# Shaping a minibinder for RimM

The target is ribosome maturation factor RimM from Bacteroidales.

Target sequence: MITDNDVLQIGRLLKPHGIQGEIVLLFDKETYADIDSSFYFFDIDGIFVPFFVEEMRFHTDISAYVKFESIDDQSVAARYCNTPVFLPRTVVQSVAADNAPNFDFFVGYTVHDEKKGEIGKITFVDHSTMNVLFVVAGSETEHLIPATEDFITEIDDNQKIIRMELPEGLISL

Starting minibinder: MKYLEGGYLDLLALSDTKEELEARFEAAVTTPEQKENAEILLANFDEIKKHPRIRELLEEQLKKRQ

In silico complex, binder last:
């Protein structure tokens, strides 16, 4: 069974478009609209049901006309108006990691070092230099940690923890 | 190609069991993307088939085919 922890809402269906079953899909963010997916989960009375894309064309940066399999006329399309729309969290997070080297996604995550333990929460991602830095609020001091995949060993999105293996001397100031 | 010959939900509508649906997908799937989509439906077969609103949709599709 798919649960709320397995999926992330990326938008919602708004209204029918035309008479052949197209529906307006409004994405919550432009980054969600950039995901190329052949299906979307509809939240139908608390059950996530996959509906498969036959054709899709964008109207704006965050809205599209979508023709789904099995939704072939306006009356059927109208049944699904206002339906929240989801994708698997792994799909959304995978695309964000690939298409946006910007680590702002991890603001609010807790950094945990393999040797030193919990470092603190990422409050800000500093882009002011050529090296992107996590600004991590420790118990008594602020840590500046390079935001690089080279140091990241695991990402736990459910607990919002980013596990890192930091070089000696990076965290002691 | 994203399309599946016979349709994902259409084949679900024709299938009384997960095993029947799996067999229909094996006959129809030709690409890795189609296989991934088929597996999503198979993993959720029971929840989807028993949902009242989805059952209504699937029954309507079966009537169109007759």

Every structure and binding effect described here is computed, and none is measured.

## Helices 4, 1 and 3 against the target's strands

Ile54, in binder helix 4, rests on the target's Val49 and Phe51. Is Ile54Val a predicted gain, loss or wash? A wash, so the starting design remains the baseline. Valine keeps Val49 and trades Phe51 for the target's Ile44, perhaps an even exchange of hydrophobic contacts.

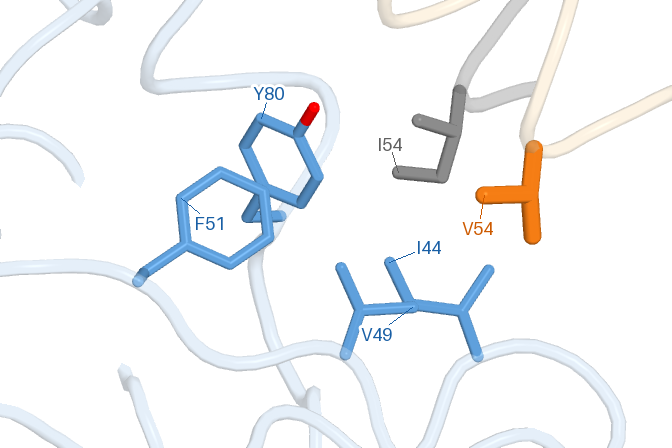
Ile54Val beside target Ile44, Val49 and Phe51, with the old side chain gray, the new one orange and target residues blue. These views use one predicted model apiece and draw its polar contacts as dashes; the text counts only contacts that most of the models share.

Binder Tyr8, in helix 1, lies against target Phe52 and hydrogen-bonds to the Glu69 backbone, while Glu47 in helix 3 touches target Met1. Is Tyr8Met with Glu47Ile expected to increase affinity? No, a large decrease is expected, and the model cannot place the binder reliably. Losing the aromatic ring may matter, but either replacement could be responsible.

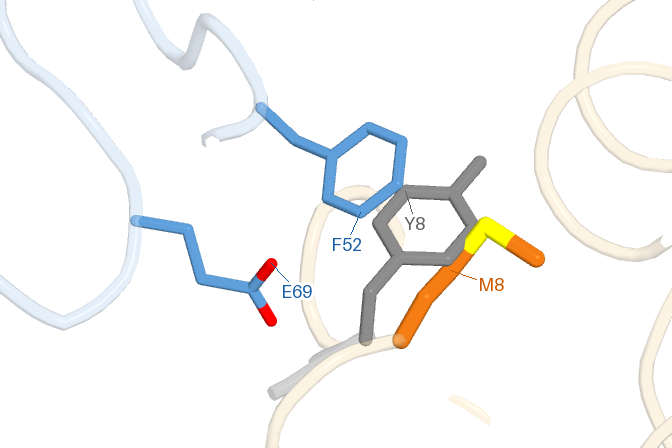
Tyr8Met with target Phe52 and Glu69.

In the binder, Glu33 hydrogen-bonds to target Ser38, and Ile40 covers target Phe39, Phe41 and Pro50. Do Glu33Asp and Ile40Arg, joined by Glu47Gln and Ile54Val, compromise predicted recognition? Yes, they do. Asp33 has no lasting contact, Arg40 loses Pro50, Gln47 shifts to target Ile47, and Val54 behaves as before. A charge on a hydrophobic patch is one plausible cost.

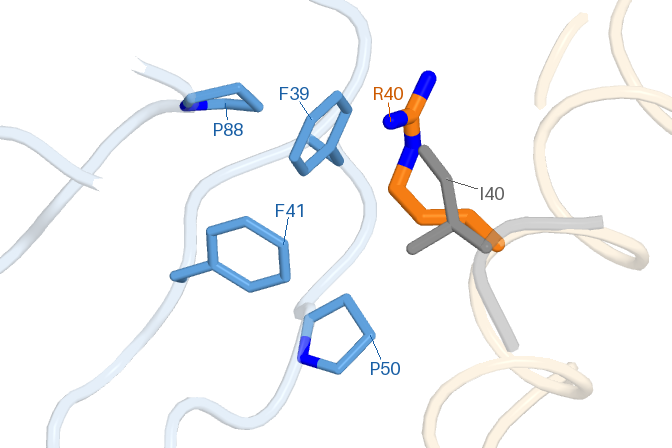
Ile40Arg with target Phe39, Phe41 and Pro50.

Binder Asn37 also hydrogen-bonds to Ser38 and touches Phe52. Binder Arg53 touches target Ile44, pairs with Asp45 and bonds to the Arg79 backbone. Do Glu33His, Asn37Ala, Arg53His and Ile54Leu strengthen modelled binding? No, it weakens. The binder docks differently, with His33 at target Asp45, His53 at Val91 and Leu54 on the Phe39 patch. The lost polar bonds may have helped orient it.

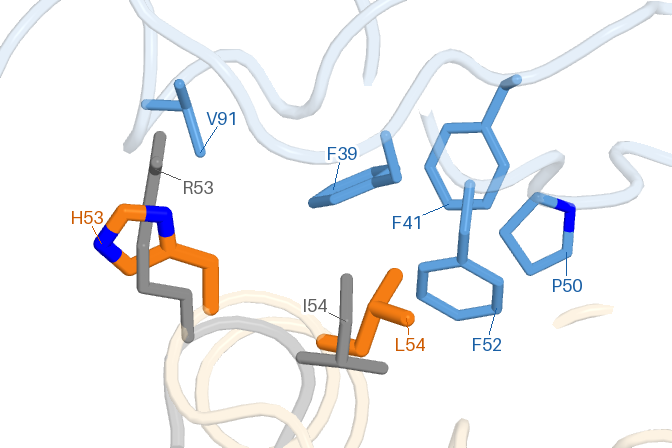
Ile54Leu and Arg53His near target Phe39, Phe41, Pro50, Phe52 and Val91, with the old binder superimposed on the new pose.

Leu9, in binder helix 1, touches target Phe51 and Ser70 and bonds to the Glu69 backbone. What is the forecast for Leu9Gln with Glu47Tyr, which replaces the Met1 contact residue: gain, loss or wash? A large loss. Gln9 leaves Ser70 but bonds to the target's Pro50 backbone, and Tyr47 spreads over target Met1, Ile2, Ile47 and Phe48. These added contacts do not explain the drop, though burying a polar amide might.

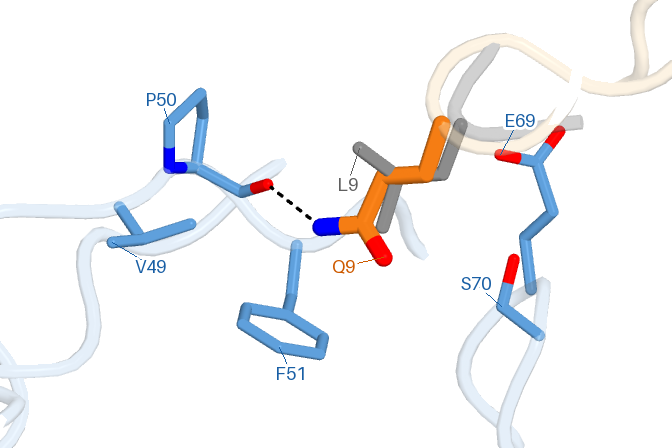
Leu9Gln with target Pro50, Phe51, Glu69 and Ser70.

## Helix 4 and the edges of the interface

Return to binder Ile54, on target Val49 and Phe51. Is Ile54Met expected to raise affinity? Yes, and it enters the baseline. Methionine keeps both partners, and its flexible chain may fit them better than branched isoleucine or valine. Elsewhere, binder Asn44, His51 and Glu56 gain polar bonds to the target's Ile2 backbone, Asp45 and Arg79, respectively.

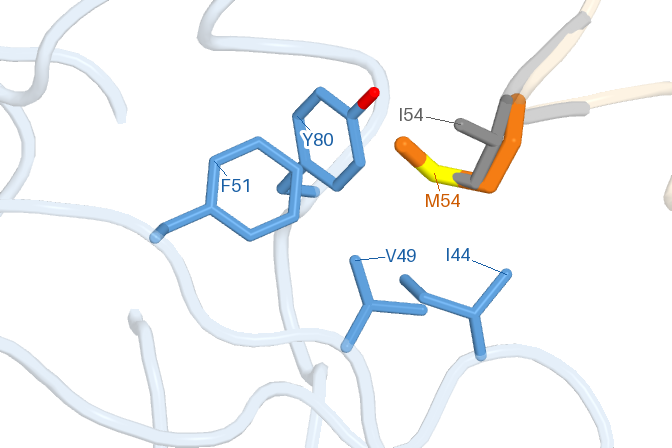
Ile54Met with target Val49 and Phe51.

Binder Asn37 still holds target Ser38 and Phe52, and Arg53 holds Ile44, Asp45 and Arg79. Do Asn37Gln and Arg53Asn compromise recognition in the model? Yes, severely, with no dependable pose emerging. One side chain lengthens and the other shortens, so either could miss its partners.

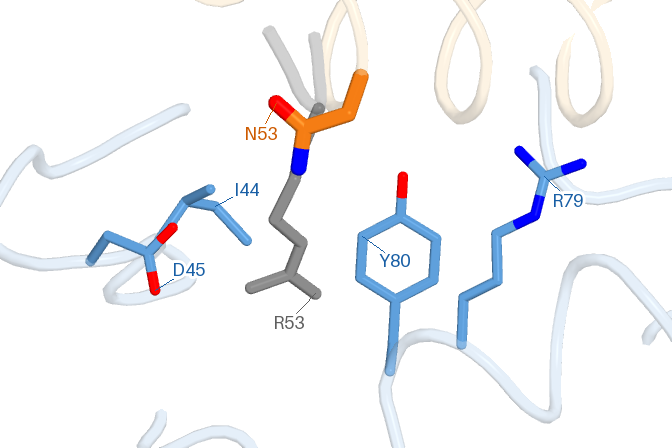
Arg53Asn, superimposed on the earlier pose, with target Ile44, Asp45 and Arg79.

Tyr3, in the binder's opening loop, has no lasting target contact, and Gln61 in helix 4 leans on target Ser70. Do Tyr3Arg and Gln61Arg strengthen predicted binding? Yes, and both carry forward. Arg61 keeps Ser70 and forms a salt bridge with target Asp72, while Arg3 grazes target Glu54. Although binder Lys2 and Glu56 lose their salt bridges, positive charge seems to suit these acidic edges. Neither replacement can be credited alone.

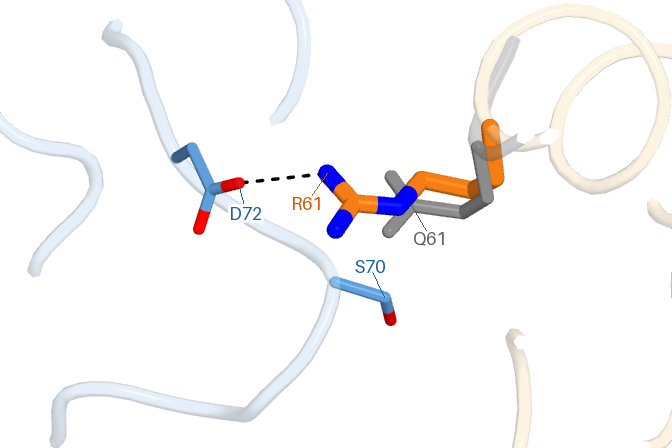
Gln61Arg with target Ser70 and Asp72.

## Helices 1 and 3 around Pro50, Phe51 and Phe52

Binder Leu9 sits against target Phe51, Ser70 and the Glu69 backbone. Does Leu9Phe compute as a gain, loss or wash? A wash, and leucine stays. The ring keeps those contacts and adds target Phe52, suggesting room for a larger hydrophobe without much reward.

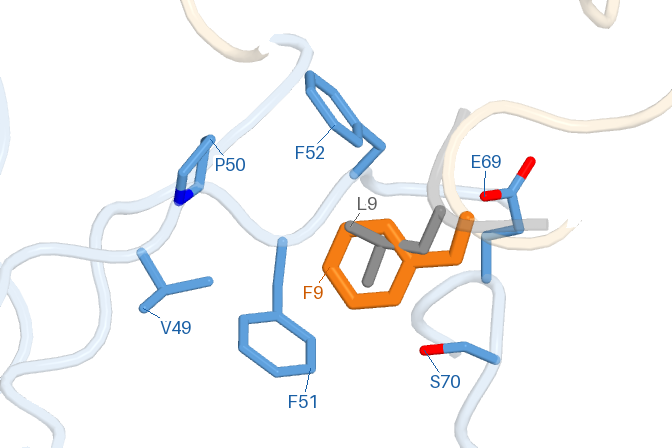
Leu9Phe with target Phe51, Phe52, Glu69 and Ser70.

Besides Leu9, consider binder Glu33 and Asn37, both at target Ser38, and Glu60, paired with target Arg79. Are Leu9Lys, Glu33Thr, Asn37Val and Glu60Arg expected to increase affinity? No, a steep decrease is expected, and the pose is uncertain. Lys9 would bring charge to a hydrophobic spot and Arg60 would face another arginine, but their effects cannot be separated from the rest.

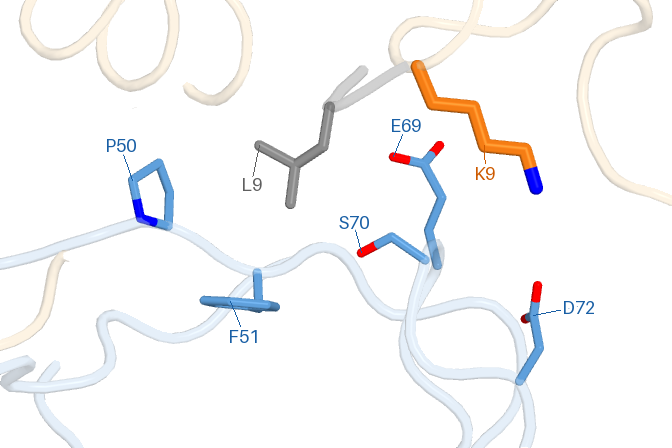
Leu9Lys, superimposed on the earlier pose, with target Phe51, Glu69 and Ser70.

One or two turns along helix 3 from Asn37 and its Ser38 bond, binder Asn44 now bonds to the target's Phe48 backbone. Do Asn37Asp and Asn44Pro compromise predicted recognition? Yes, badly. Both bonds vanish, leaving Asp37 against target Phe39 and Pro44 against Ile2, and binder Leu9 loses its Glu69 bond. Proline cannot donate a hydrogen bond and may also distort the helix.

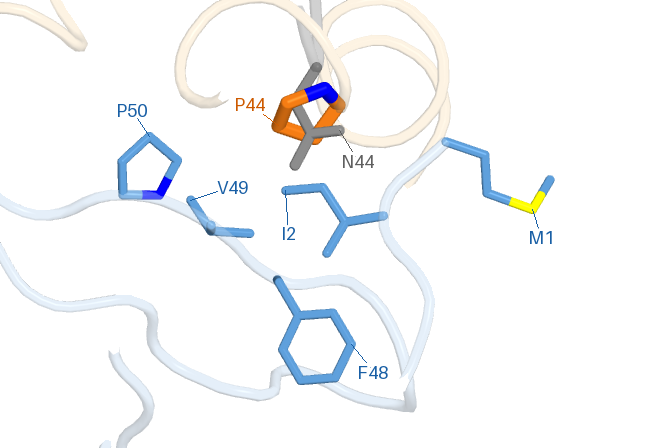
Asn44Pro with target Ile2, Phe48 and Pro50.

Leu41, in binder helix 3, nestles against target Pro50 and Phe52. Does Leu41Phe strengthen computed binding? No, it becomes far weaker. The partners are unchanged, so contacts offer no explanation. The ring may simply be too bulky for this space.

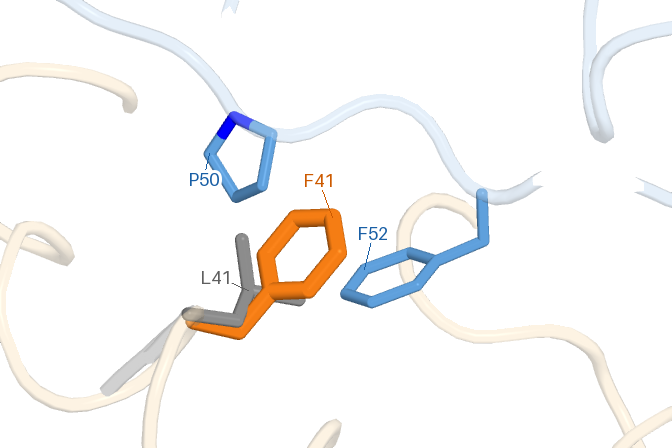
Leu41Phe with target Pro50 and Phe52.

## Helix 4 along Phe51 and Ser70

Binder Leu57 lies on target Phe51. Is Leu57Ile a modelled gain, loss or wash? A loss. Isoleucine only brushes target Tyr80, and binder Met54 also comes off Phe51. The two isomers branch at different carbons, which suggests that shape matters here as well as hydrophobicity.

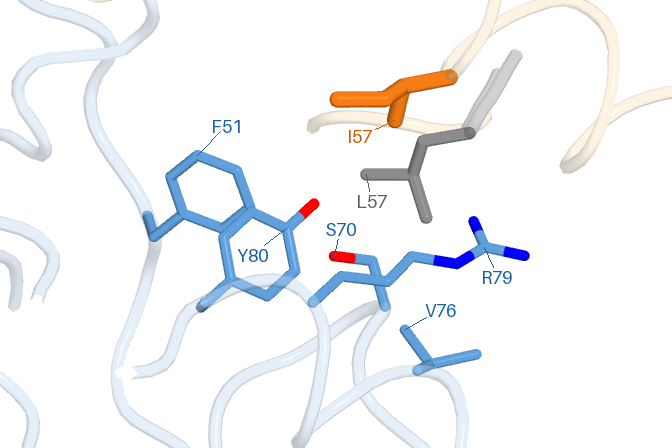
Leu57Ile with target Phe51 and Tyr80.

Take that Leu57 contact together with binder Asn37, at target Ser38 and Phe52. Should we expect higher affinity from Asn37Leu and Leu57Arg? No, we expect much lower affinity, and no convincing complex appears. The pair removes a hydrogen-bonding group and puts charge where leucine covered a ring, and either could be costly.

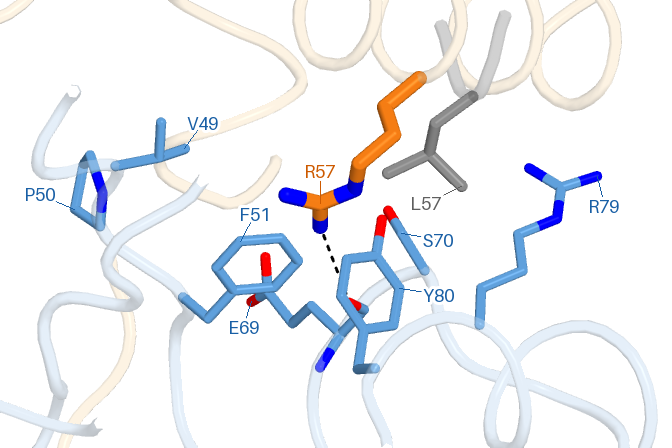
Leu57Arg with target Phe51, Ser70, Arg79 and Tyr80.

In binder helix 4, Glu56 grazes target Arg79, Arg61 holds Ser70 and Asp72, and Lys64 pairs with Asp73. Do Glu56Arg, Arg61Trp and Lys64Ala, together with Asn37Asp at the Ser38 contact, compromise predicted recognition? Yes, greatly, and the binder's placement is unresolved. Removing two partners for the target's aspartates probably hurts, although Asn37Asp also featured in an earlier large loss.

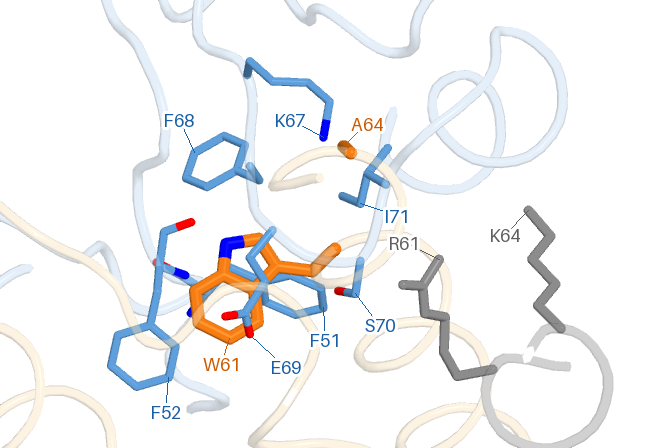
Arg61Trp and Lys64Ala, superimposed on the earlier pose, near target Glu69, Ser70 and Ile71.

## The binder's loops and the central strand

Binder Met1 touches target Ser38 and Val53, Leu9 touches Phe51 and Ser70, Asn44 bonds to Phe48, and Arg53 pairs with Asp45. Do Met1Arg, Leu9Phe, Asn44Gln and Arg53Glu strengthen modelled binding? Yes, and all four join the baseline. Arg1 forms a salt bridge with target Asp36, and Phe9 again adds Phe52. The longer Gln44 bonds to the backbones of both target Ile2 and Phe48 and touches Pro50. Glu53, however, sits near the like-charged Asp45. Since Leu9Phe alone was neutral, Arg1 and Gln44 are plausible contributors, though neither is isolated.

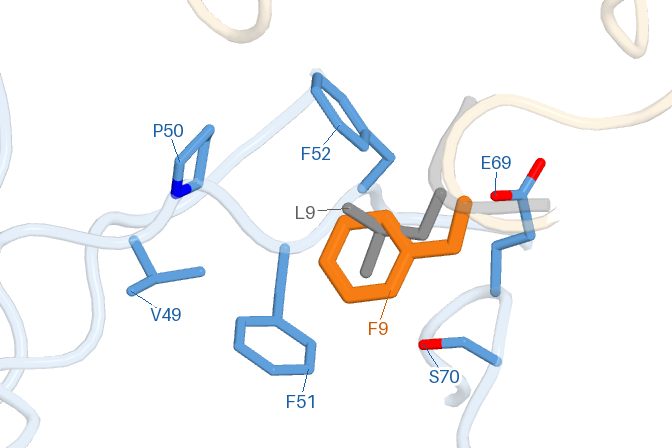
Leu9Phe with target Phe51, Phe52, Glu69 and Ser70.

Binder Phe9 and Gln44 hold those contacts, Leu41 sits on target Pro50 and Phe52, and His51 bonds to target Asp45. Do Phe9Leu, Leu41Met, Gln44Ser and His51Asn predict a gain, loss or wash? A loss, so the baseline stands. Leu9 misses both target phenylalanines, Met41 loses Pro50, Ser44 makes neither backbone bond, and Asn51 bonds to the target's Ile44 backbone instead of Asp45. The cost is probably shared.

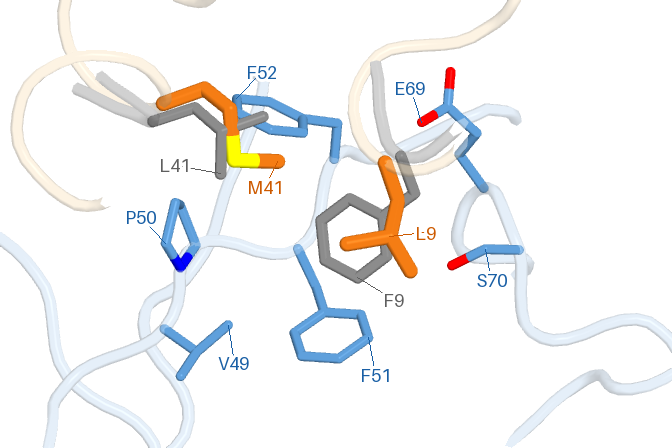
Phe9Leu and Leu41Met with target Pro50, Phe51, Phe52 and Ser70.

## What RimM asks of a binder

The best design carries Met1Arg, Tyr3Arg, Leu9Phe, Asn44Gln, Arg53Glu, Ile54Met and Gln61Arg. It is predicted to bind far better than the start, with a confidently modelled interface.

Its sequence: RKRLEGGYFDLLALSDTKEELEARFEAAVTTPEQKENAEILLAQFDEIKKHPEMRELLEERLKKRQ

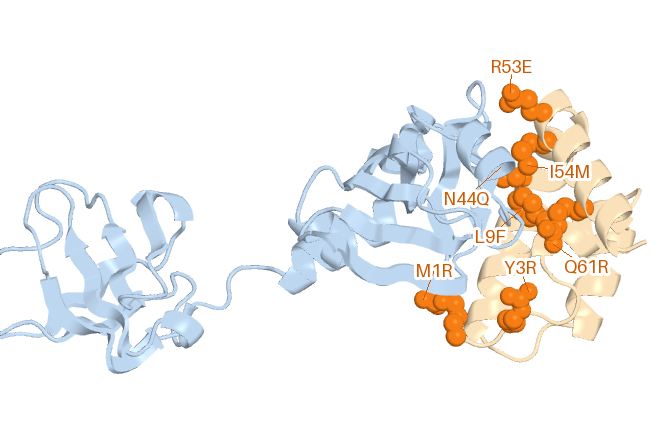
The whole final complex, with the target pale blue, the binder pale orange and side chains that differ from the start as orange spheres.

The predictions favor a closely fitted hydrophobic center over target Phe39, Phe41 and Val49 through Phe52. The binder supplies it with Tyr8, leucine or phenylalanine at 9, Ile40, Leu41, Ile48, Met54 and Leu57. Single replacements support methionine at 54 and warn against phenylalanine at 41 or isoleucine at 57.

Around that center, they favor hydrogen-bonding side chains: binder Asn37 for target Ser38, Gln44 for the Ile2 and Phe48 backbones, and His51 for Asp45. Every round that replaces Asn37 fares worse, though it is never replaced alone.

At the edges, they favor complementary charge, with binder Arg1 facing target Asp36, Arg3 facing Glu54, Arg61 and Lys64 facing Asp72, and Glu60 facing Arg79. Arginine at binder position 53 appears dispensable. On the evidence of combined replacements, the predictions disfavor charged or polar residues in the hydrophobic center, proline in helix 3, and stripping positive charge from the end of helix 4.